Mutating a nanobody against a GIY-YIG domain protein

The target is a GIY-YIG domain-containing protein from Acidobacteria bacterium RIFCSPLOWO2_12_FULL_59_11: MLTLAKGIGPPSSGIYALYHEEQLVYIGKASKGTTKSKRTLRSRLNEHCTKIDKRQNISCEMMQCRYLVFNSEWWVFAAEYALMAHYRPEWNESGFGSKTPGKGRPGTGRVSRWDDLFPRKP

The starting nanobody, numbered sequentially along its chain, is: QVQLVESGGGSVQAGGSLRLSCAASGSISGILVYGWFRQAPGKEREGVAALVTSDGKTYYANSVKGRFTVSLDNAKNTVYLQMNSLKPEDTALYYCAAFDADSFLSGLQDYFSYWGQGTQVTVSA

Computed backbone of the complex, before any changes:
Amino acid sequence: MLTLAKGIGPPSSGIYALYHEEQLVYIGKASKGTTKSKRTLRSRLNEHCTKIDKRQNISCEMMQCRYLVFNSEWWVFAAEYALMAHYRPEWNESGFGSKTPGKGRPGTGRVSRWDDLFPRKP
Amino acid sequence: QVQLVESGGGSVQAGGSLRLSCAASGSISGILVYGWFRQAPGKEREGVAALVTSDGKTYYANSVKGRFTVSLDNAKNTVYLQMNSLKPEDTALYYCAAFDADSFLSGLQDYFSYWGQGTQVTVSA
């Protein structure tokens, strides 16, 4: 298990898990099958680290991660889906993965539970 | 532990059909995904189809979409791969594989923890 930091992970497709306080909190993927050709394990983990460091009561260095590299991008969809369905990690259901500030994961225009737990720094 | 045993391979002419079976036994309750892979001589192993055990959601490689169907018979703990409209390019050794939740979270490097022995499919022109 690795401490989360910028530059961690390879520039490849795969799946990853994030841990906070030794608890699995998030399952995610990096897939180059979209129009975003720079979506790699490294870029995704960088984005998460950057997002977390802008928040109160948490920092990137307080997080741990694991990842698994895949050569076939379509497998990452199945693996992410199955792991999320099995473990139901709290941050997957609380808006952490949202790219729109202040929006909840299941809807538009509302503040997410994750944003309430970890407010932006003043 | 989990054992996977494939069967149903054989020779068929182009345009024909085959159904592969993968009988799963052992501690199978923790399996999240069953997968079918194939490897042709001189080529890398490639994923063909996947089935998520919790709700039956399926995924397919583009090269087989619309021709192959993966399914699971829970009563028999058997995964099937129905292969229709077969082409010579489908000739390969076909493997069943299983993804177990504990293998990923325990830090293993391999996505699939369990593999079958393989069953040969040969499609003649």

Every structure here is a prediction, and the binding outcomes are computed from those structures rather than measured.

The first step combines L105A, Q109R and F112N in CDR3. The predicted call: binding is about flat, so the starting design stays the parent sequence. Binder Ala105 loses the target's Leu24 but keeps Tyr87 and a backbone hydrogen bond to Arg66. Binder Arg109 finds no steady partner, and Asn112 trades the target's Trp75 for Leu68. Binder Phe99 now reaches Trp75, perhaps compensating.

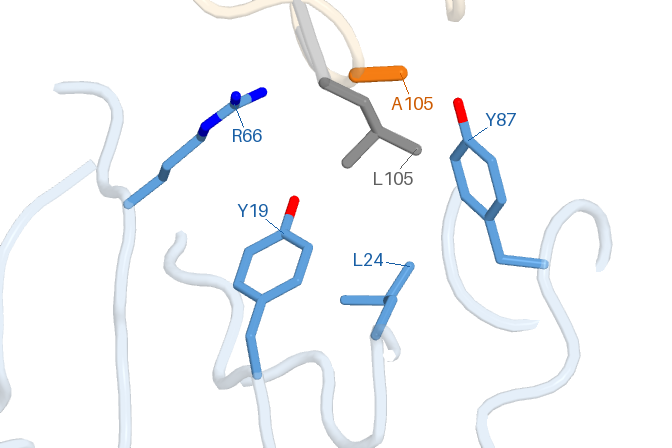
L105A near target Tyr19, Leu24, Arg66 and Tyr87, with the old side chain gray, the new one orange and target residues blue. In every panel, a dashed line is a polar contact in that particular model; a bond that most other predictions lack is treated as absent in the text.

Next come V52Y and S54N in CDR2, with D110F in CDR3. Versus the parent sequence, this variant is probably a far weaker binder, and it is dropped. Binder Tyr52 keeps the target's Tyr81 and Ala82 and hydrogen-bonds to the Ala78 backbone, while Asn54 and Phe110 stay peripheral. However, binder Lys57 loses target Tyr81 and binder Tyr59 loses Ala78. Crowding is possible, but no single mutation can be blamed.

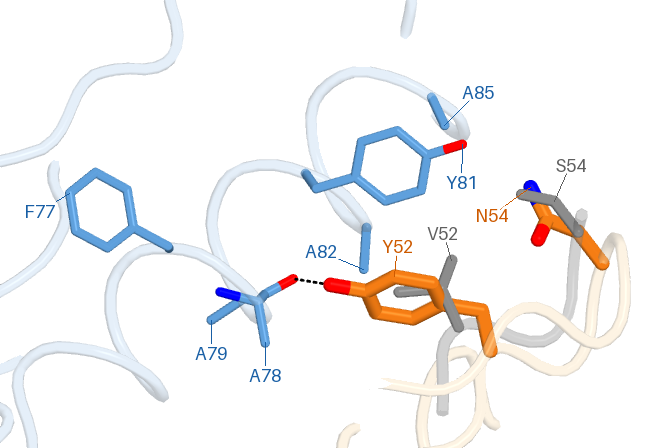
V52Y and S54N beside target Ala78, Tyr81, Ala82 and Ala85.

Swapped into the parent sequence, Y111N is predicted to leave binding essentially unaltered, and it is not kept. The binder's tyrosine lay against target Phe70, whereas asparagine only grazes Leu68. That aromatic contact appears dispensable.

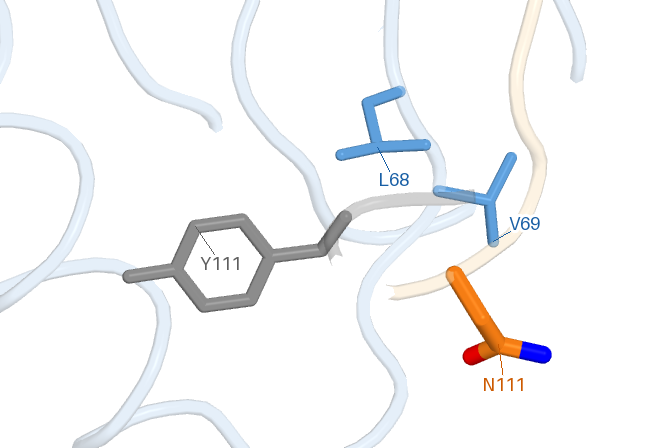
Y111N near target Leu68 and Val69, with the old binder laid onto the new pose.

Following V52L, S54A and D110N, the target is expected to be bound less well, so the parent sequence stands. Binder Leu52 adds target Ala78 to valine's contacts, while Ala54 and Asn110 give up faint touches on target Ala85 and Leu68. These small shifts do not explain the decline.

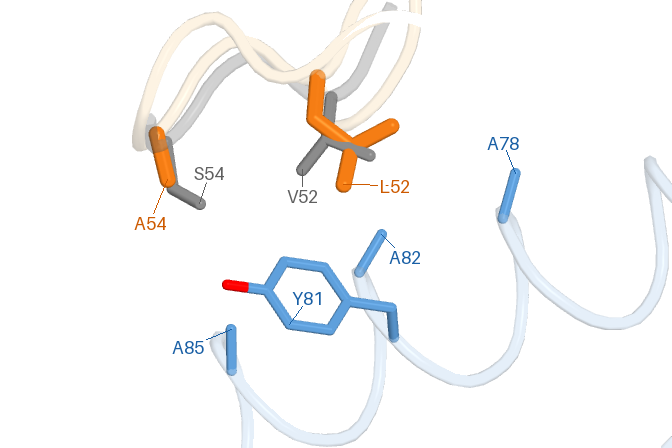
V52L and S54A beside target Ala78, Tyr81, Ala82 and Ala85.

The V52P mutant should, by prediction, bind less avidly than the parent sequence, and it is discarded. Proline keeps the target's Tyr81 but loses Ala82. It also restricts the backbone and lacks an amide hydrogen, so CDR2 may fit the target helix less well.

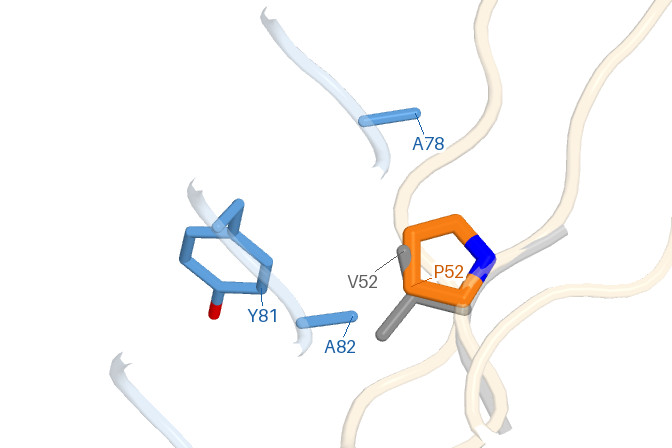
V52P facing target Ala78, Tyr81 and Ala82.

For S54T, A101L and L105I together, the computed call is that binding is up, making this the new parent sequence. Binder Ala101 touched target Tyr87; the longer leucine reaches Ala79 and Leu83. Binder Ile105 keeps target Leu24 and Tyr87, adds Leu83, and moves its backbone hydrogen bond from Arg66 to Tyr19. Binder Thr54 only brushes target His86. Closer hydrophobic packing around Leu83 plausibly helps, although the binder's Leu32 and Phe99 withdraw from it.

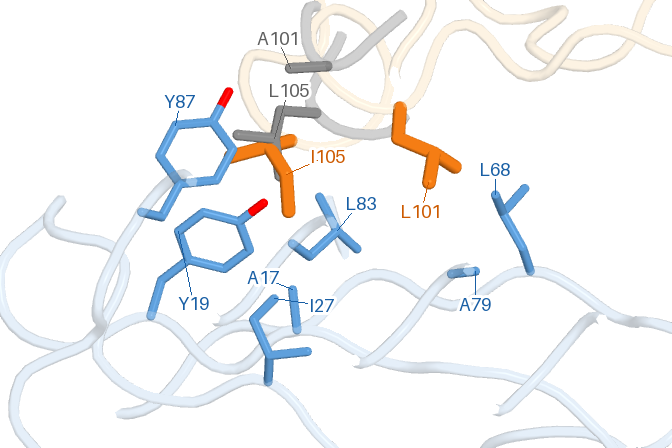
L105I and A101L near target Tyr19, Ala79, Leu83 and Tyr87.

The next step makes L32R in CDR1, plus V52T and D102E. Versus the parent sequence, the variant is probably the weaker binder, and it is set aside. Binder Arg32 adds a hydrogen bond to the target's His86, and Glu102 bonds there too, whereas aspartate bonded to target Tyr87. Binder Thr52 keeps valine's partners. The new bonds may not repay the cost of stripping water from charged groups.

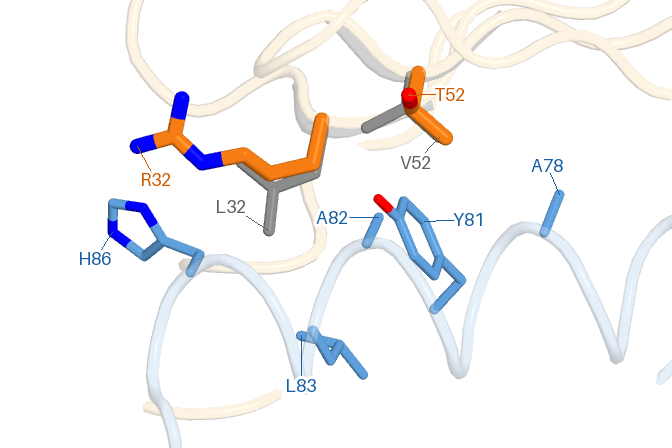
V52T and L32R beside target Tyr81, Ala82, Leu83 and His86.

Introduced alone, F99L boosts predicted binding and joins the parent sequence. Leucine touches the target's Phe70 and Trp75, just as phenylalanine did. Elsewhere, binder Leu32 gains target Ala82, framework Phe37 gains target Trp74, and binder Phe104 gains target Ala17. A smaller, more flexible hydrophobic side chain may let the surrounding interface settle closer.

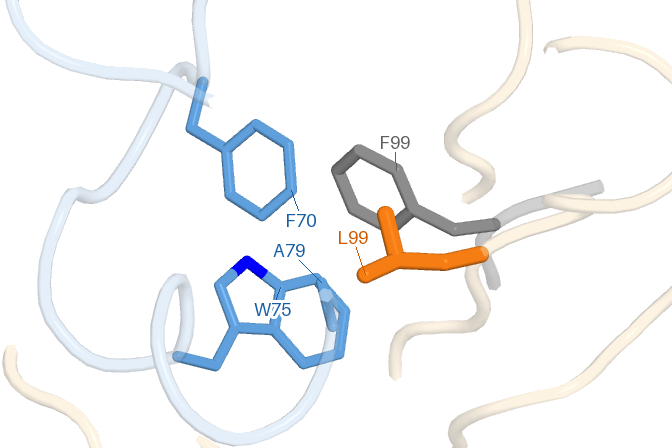
F99L among target Phe70, Trp75 and Ala79.

Following V52Y, T53V, Y59I and D102R, the target is predicted to be bound better, and all four are carried forward. Binder Tyr52 spans target Ala78, Tyr81 and Ala82, while Ile59 leaves Ala78 for Trp74. Binder Val53 makes no steady contact, and Arg102 gives up the hydrogen bond to target Tyr87, but binder Thr54 gains one to target His86. V52Y also belonged to a much poorer variant, so context matters: shrinking residue 59 may make room for it.

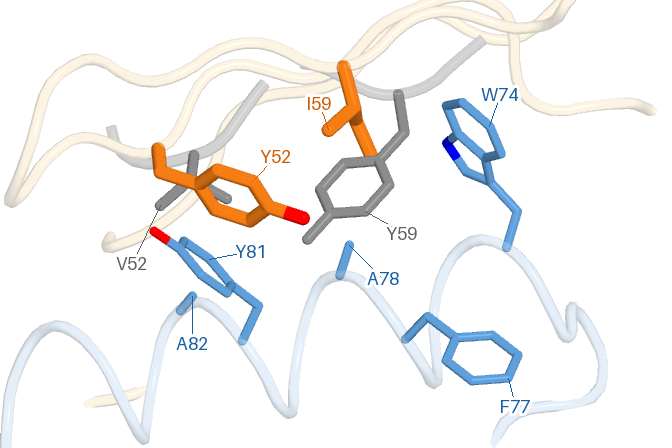
V52Y and Y59I along target Trp74, Ala78, Tyr81 and Ala82.

The mutant carrying T54V, L99V, L101V and S113G is expected to bind far less avidly, and it is dropped. Binder Val54 lacks the hydroxyl and loses target His86. Binder Val99 keeps target Trp75 but loses Phe70 and Ala79, while Val101 shifts from Ala79 and Leu83 to His86 and Tyr87. Binder Gly113 loses only a faint touch. The shortened side chains probably underfill the hydrophobic patch, though their separate costs are unknown.

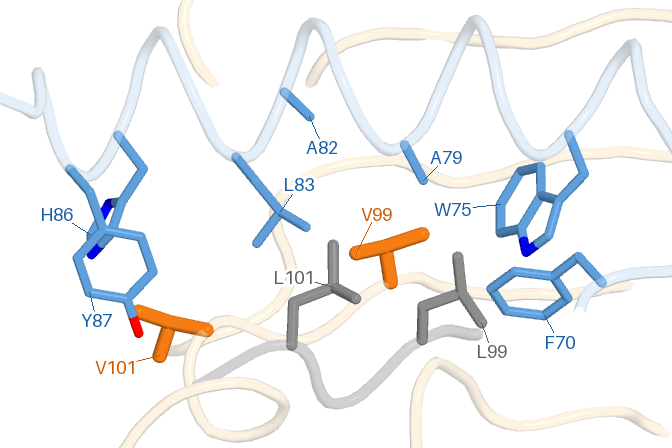
L101V and L99V near target Phe70, Trp75, Ala79, Leu83, His86 and Tyr87.

The modelled call for A98Y: binding is down, and the parent sequence stays. Like alanine, the binder's tyrosine only skims target Trp75. The contacts do not explain the loss, though a bulky ring at the base of CDR3 might disturb the loop.

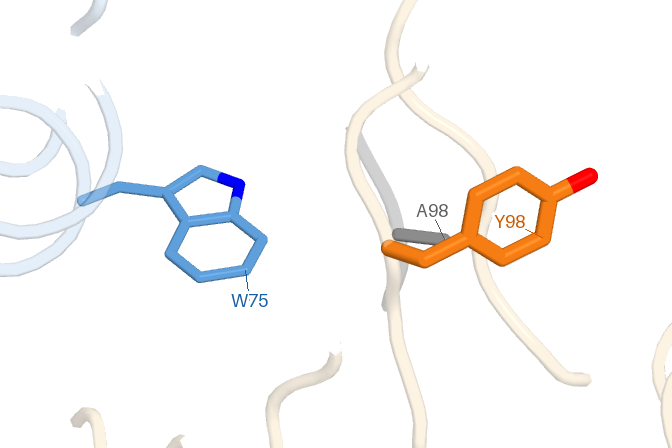
A98Y beside target Trp75.

Another step combines K57W, I59M, A98W and L99V. Versus the parent sequence, this is probably a much weaker binder, and it is not kept. Binder Trp57 gains packing against target Ala78 and Tyr81, and Met59 extends to Phe77 and Ala78. However, binder Val99 loses target Ala79, Trp98 hardly meets the target, and the bond from binder Thr54 to target His86 disappears. Bulk at 98 and valine at 99 are both suspects again.

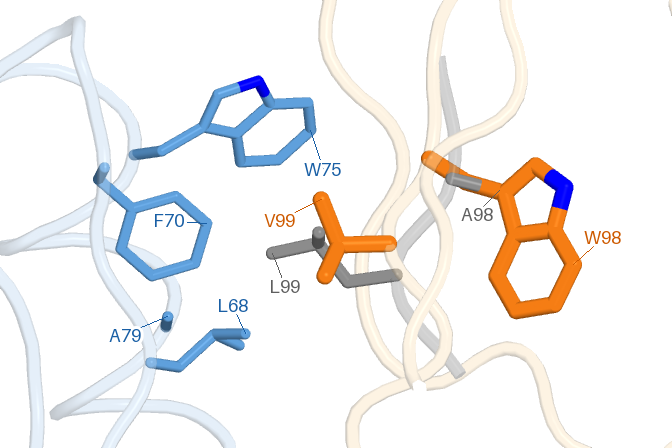
L99V and A98W near target Leu68, Phe70, Trp75 and Ala79.

Swapped into the parent sequence, Y52T makes little difference to predicted binding, so tyrosine stays. Threonine holds the target's Tyr81 and Ala82 and releases Ala78, which binder Val33 picks up. The large ring therefore seems unnecessary here.

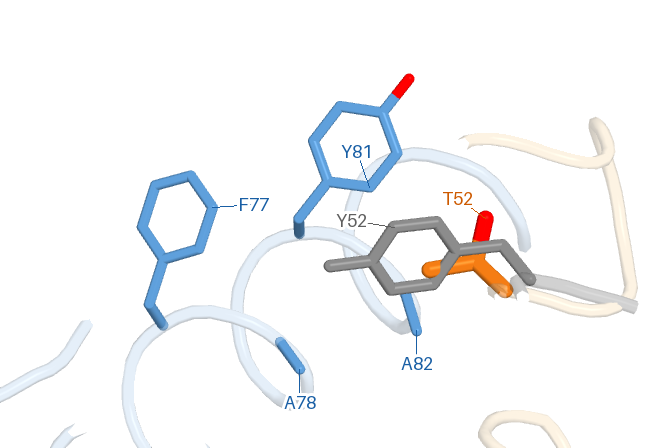
Y52T facing target Phe77, Ala78, Tyr81 and Ala82.

Following L32G, D55P and G107N, the target is expected to be bound far worse, and the parent sequence stands. Binder Gly32 has no side chain to rest against target His86, and Pro55 loses aspartate's hydrogen bond to target Tyr81. Binder Thr54 also lets go of His86, while Asn107 stays marginal. Losing these holds on the helix is a likely cause, as is altered loop shape.

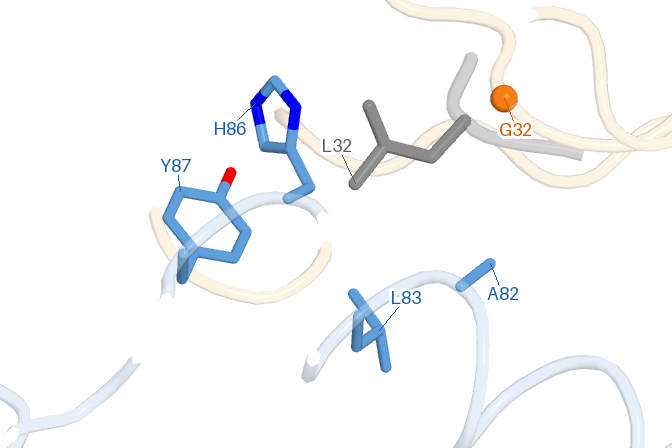
L32G near target Ala82, Leu83, His86 and Tyr87.

The mutant with L101A, R102D and I105L, which restore starting residues, is predicted to bind far less avidly and is discarded. Binder Ala101 retreats from target Ala79 and Leu83 to Tyr87. Binder Leu105 keeps Tyr87 but loses target Leu24, Leu83 and the backbone bond to Tyr19. Binder Asp102 remains peripheral, and Thr54 again loses target His86. This supports the importance of packing around Leu83, without isolating one mutation.

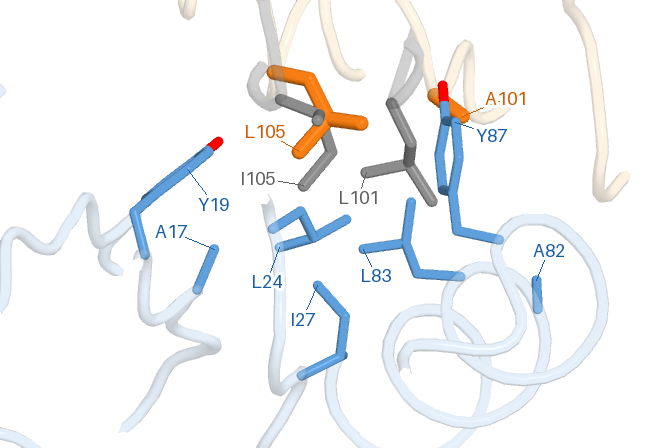
I105L and L101A near target Tyr19, Leu24, Leu83 and Tyr87.

The best design carries V52Y, T53V, S54T, Y59I, F99L, A101L, D102R and L105I. It has a confidently modelled interface and is predicted to bind far better than the start: QVQLVESGGGSVQAGGSLRLSCAASGSISGILVYGWFRQAPGKEREGVAALYVTDGKTIYANSVKGRFTVSLDNAKNTVYLQMNSLKPEDTALYYCAALDLRSFISGLQDYFSYWGQGTQVTVSA

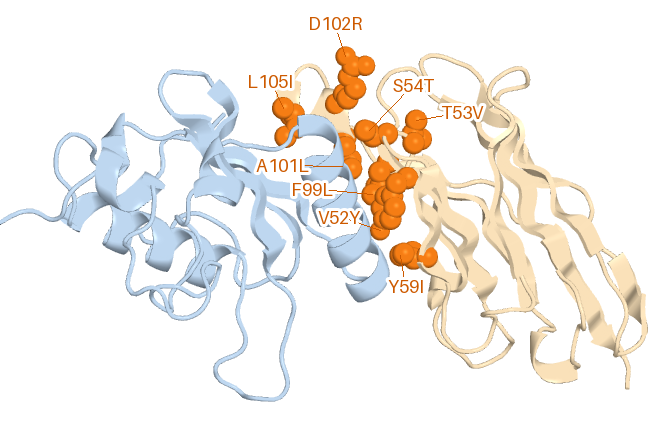
The final complex, with the target pale blue, the binder pale orange and side chains that differ from the start as orange spheres.

The predictions favor well-fitted hydrophobic side chains against the target's helical face and neighboring strands. Leucine at binder position 99, meeting target Phe70, Trp75 and Ala79, is the one improvement shown in isolation. Binder Leu101 and Ile105 are favored together around target Leu83. Binder Phe104 lies across the strands and Phe37 meets target Trp74 and Trp75, though neither is tested by mutation.

Along the helix, the models favor binder Leu32 and the Thr54 hydroxyl at target His86, Asp55 bonding to target Tyr81, and Ile59 against target Trp74, all on evidence from combined mutations. Binder position 52 accepts tyrosine or threonine in the final setting, and 111 tolerates losing its ring in the starting one. The predictions argue against proline at 52 and bulk at 98 and, less directly, against shortening 99 or 101 or crowding charged groups around target His86.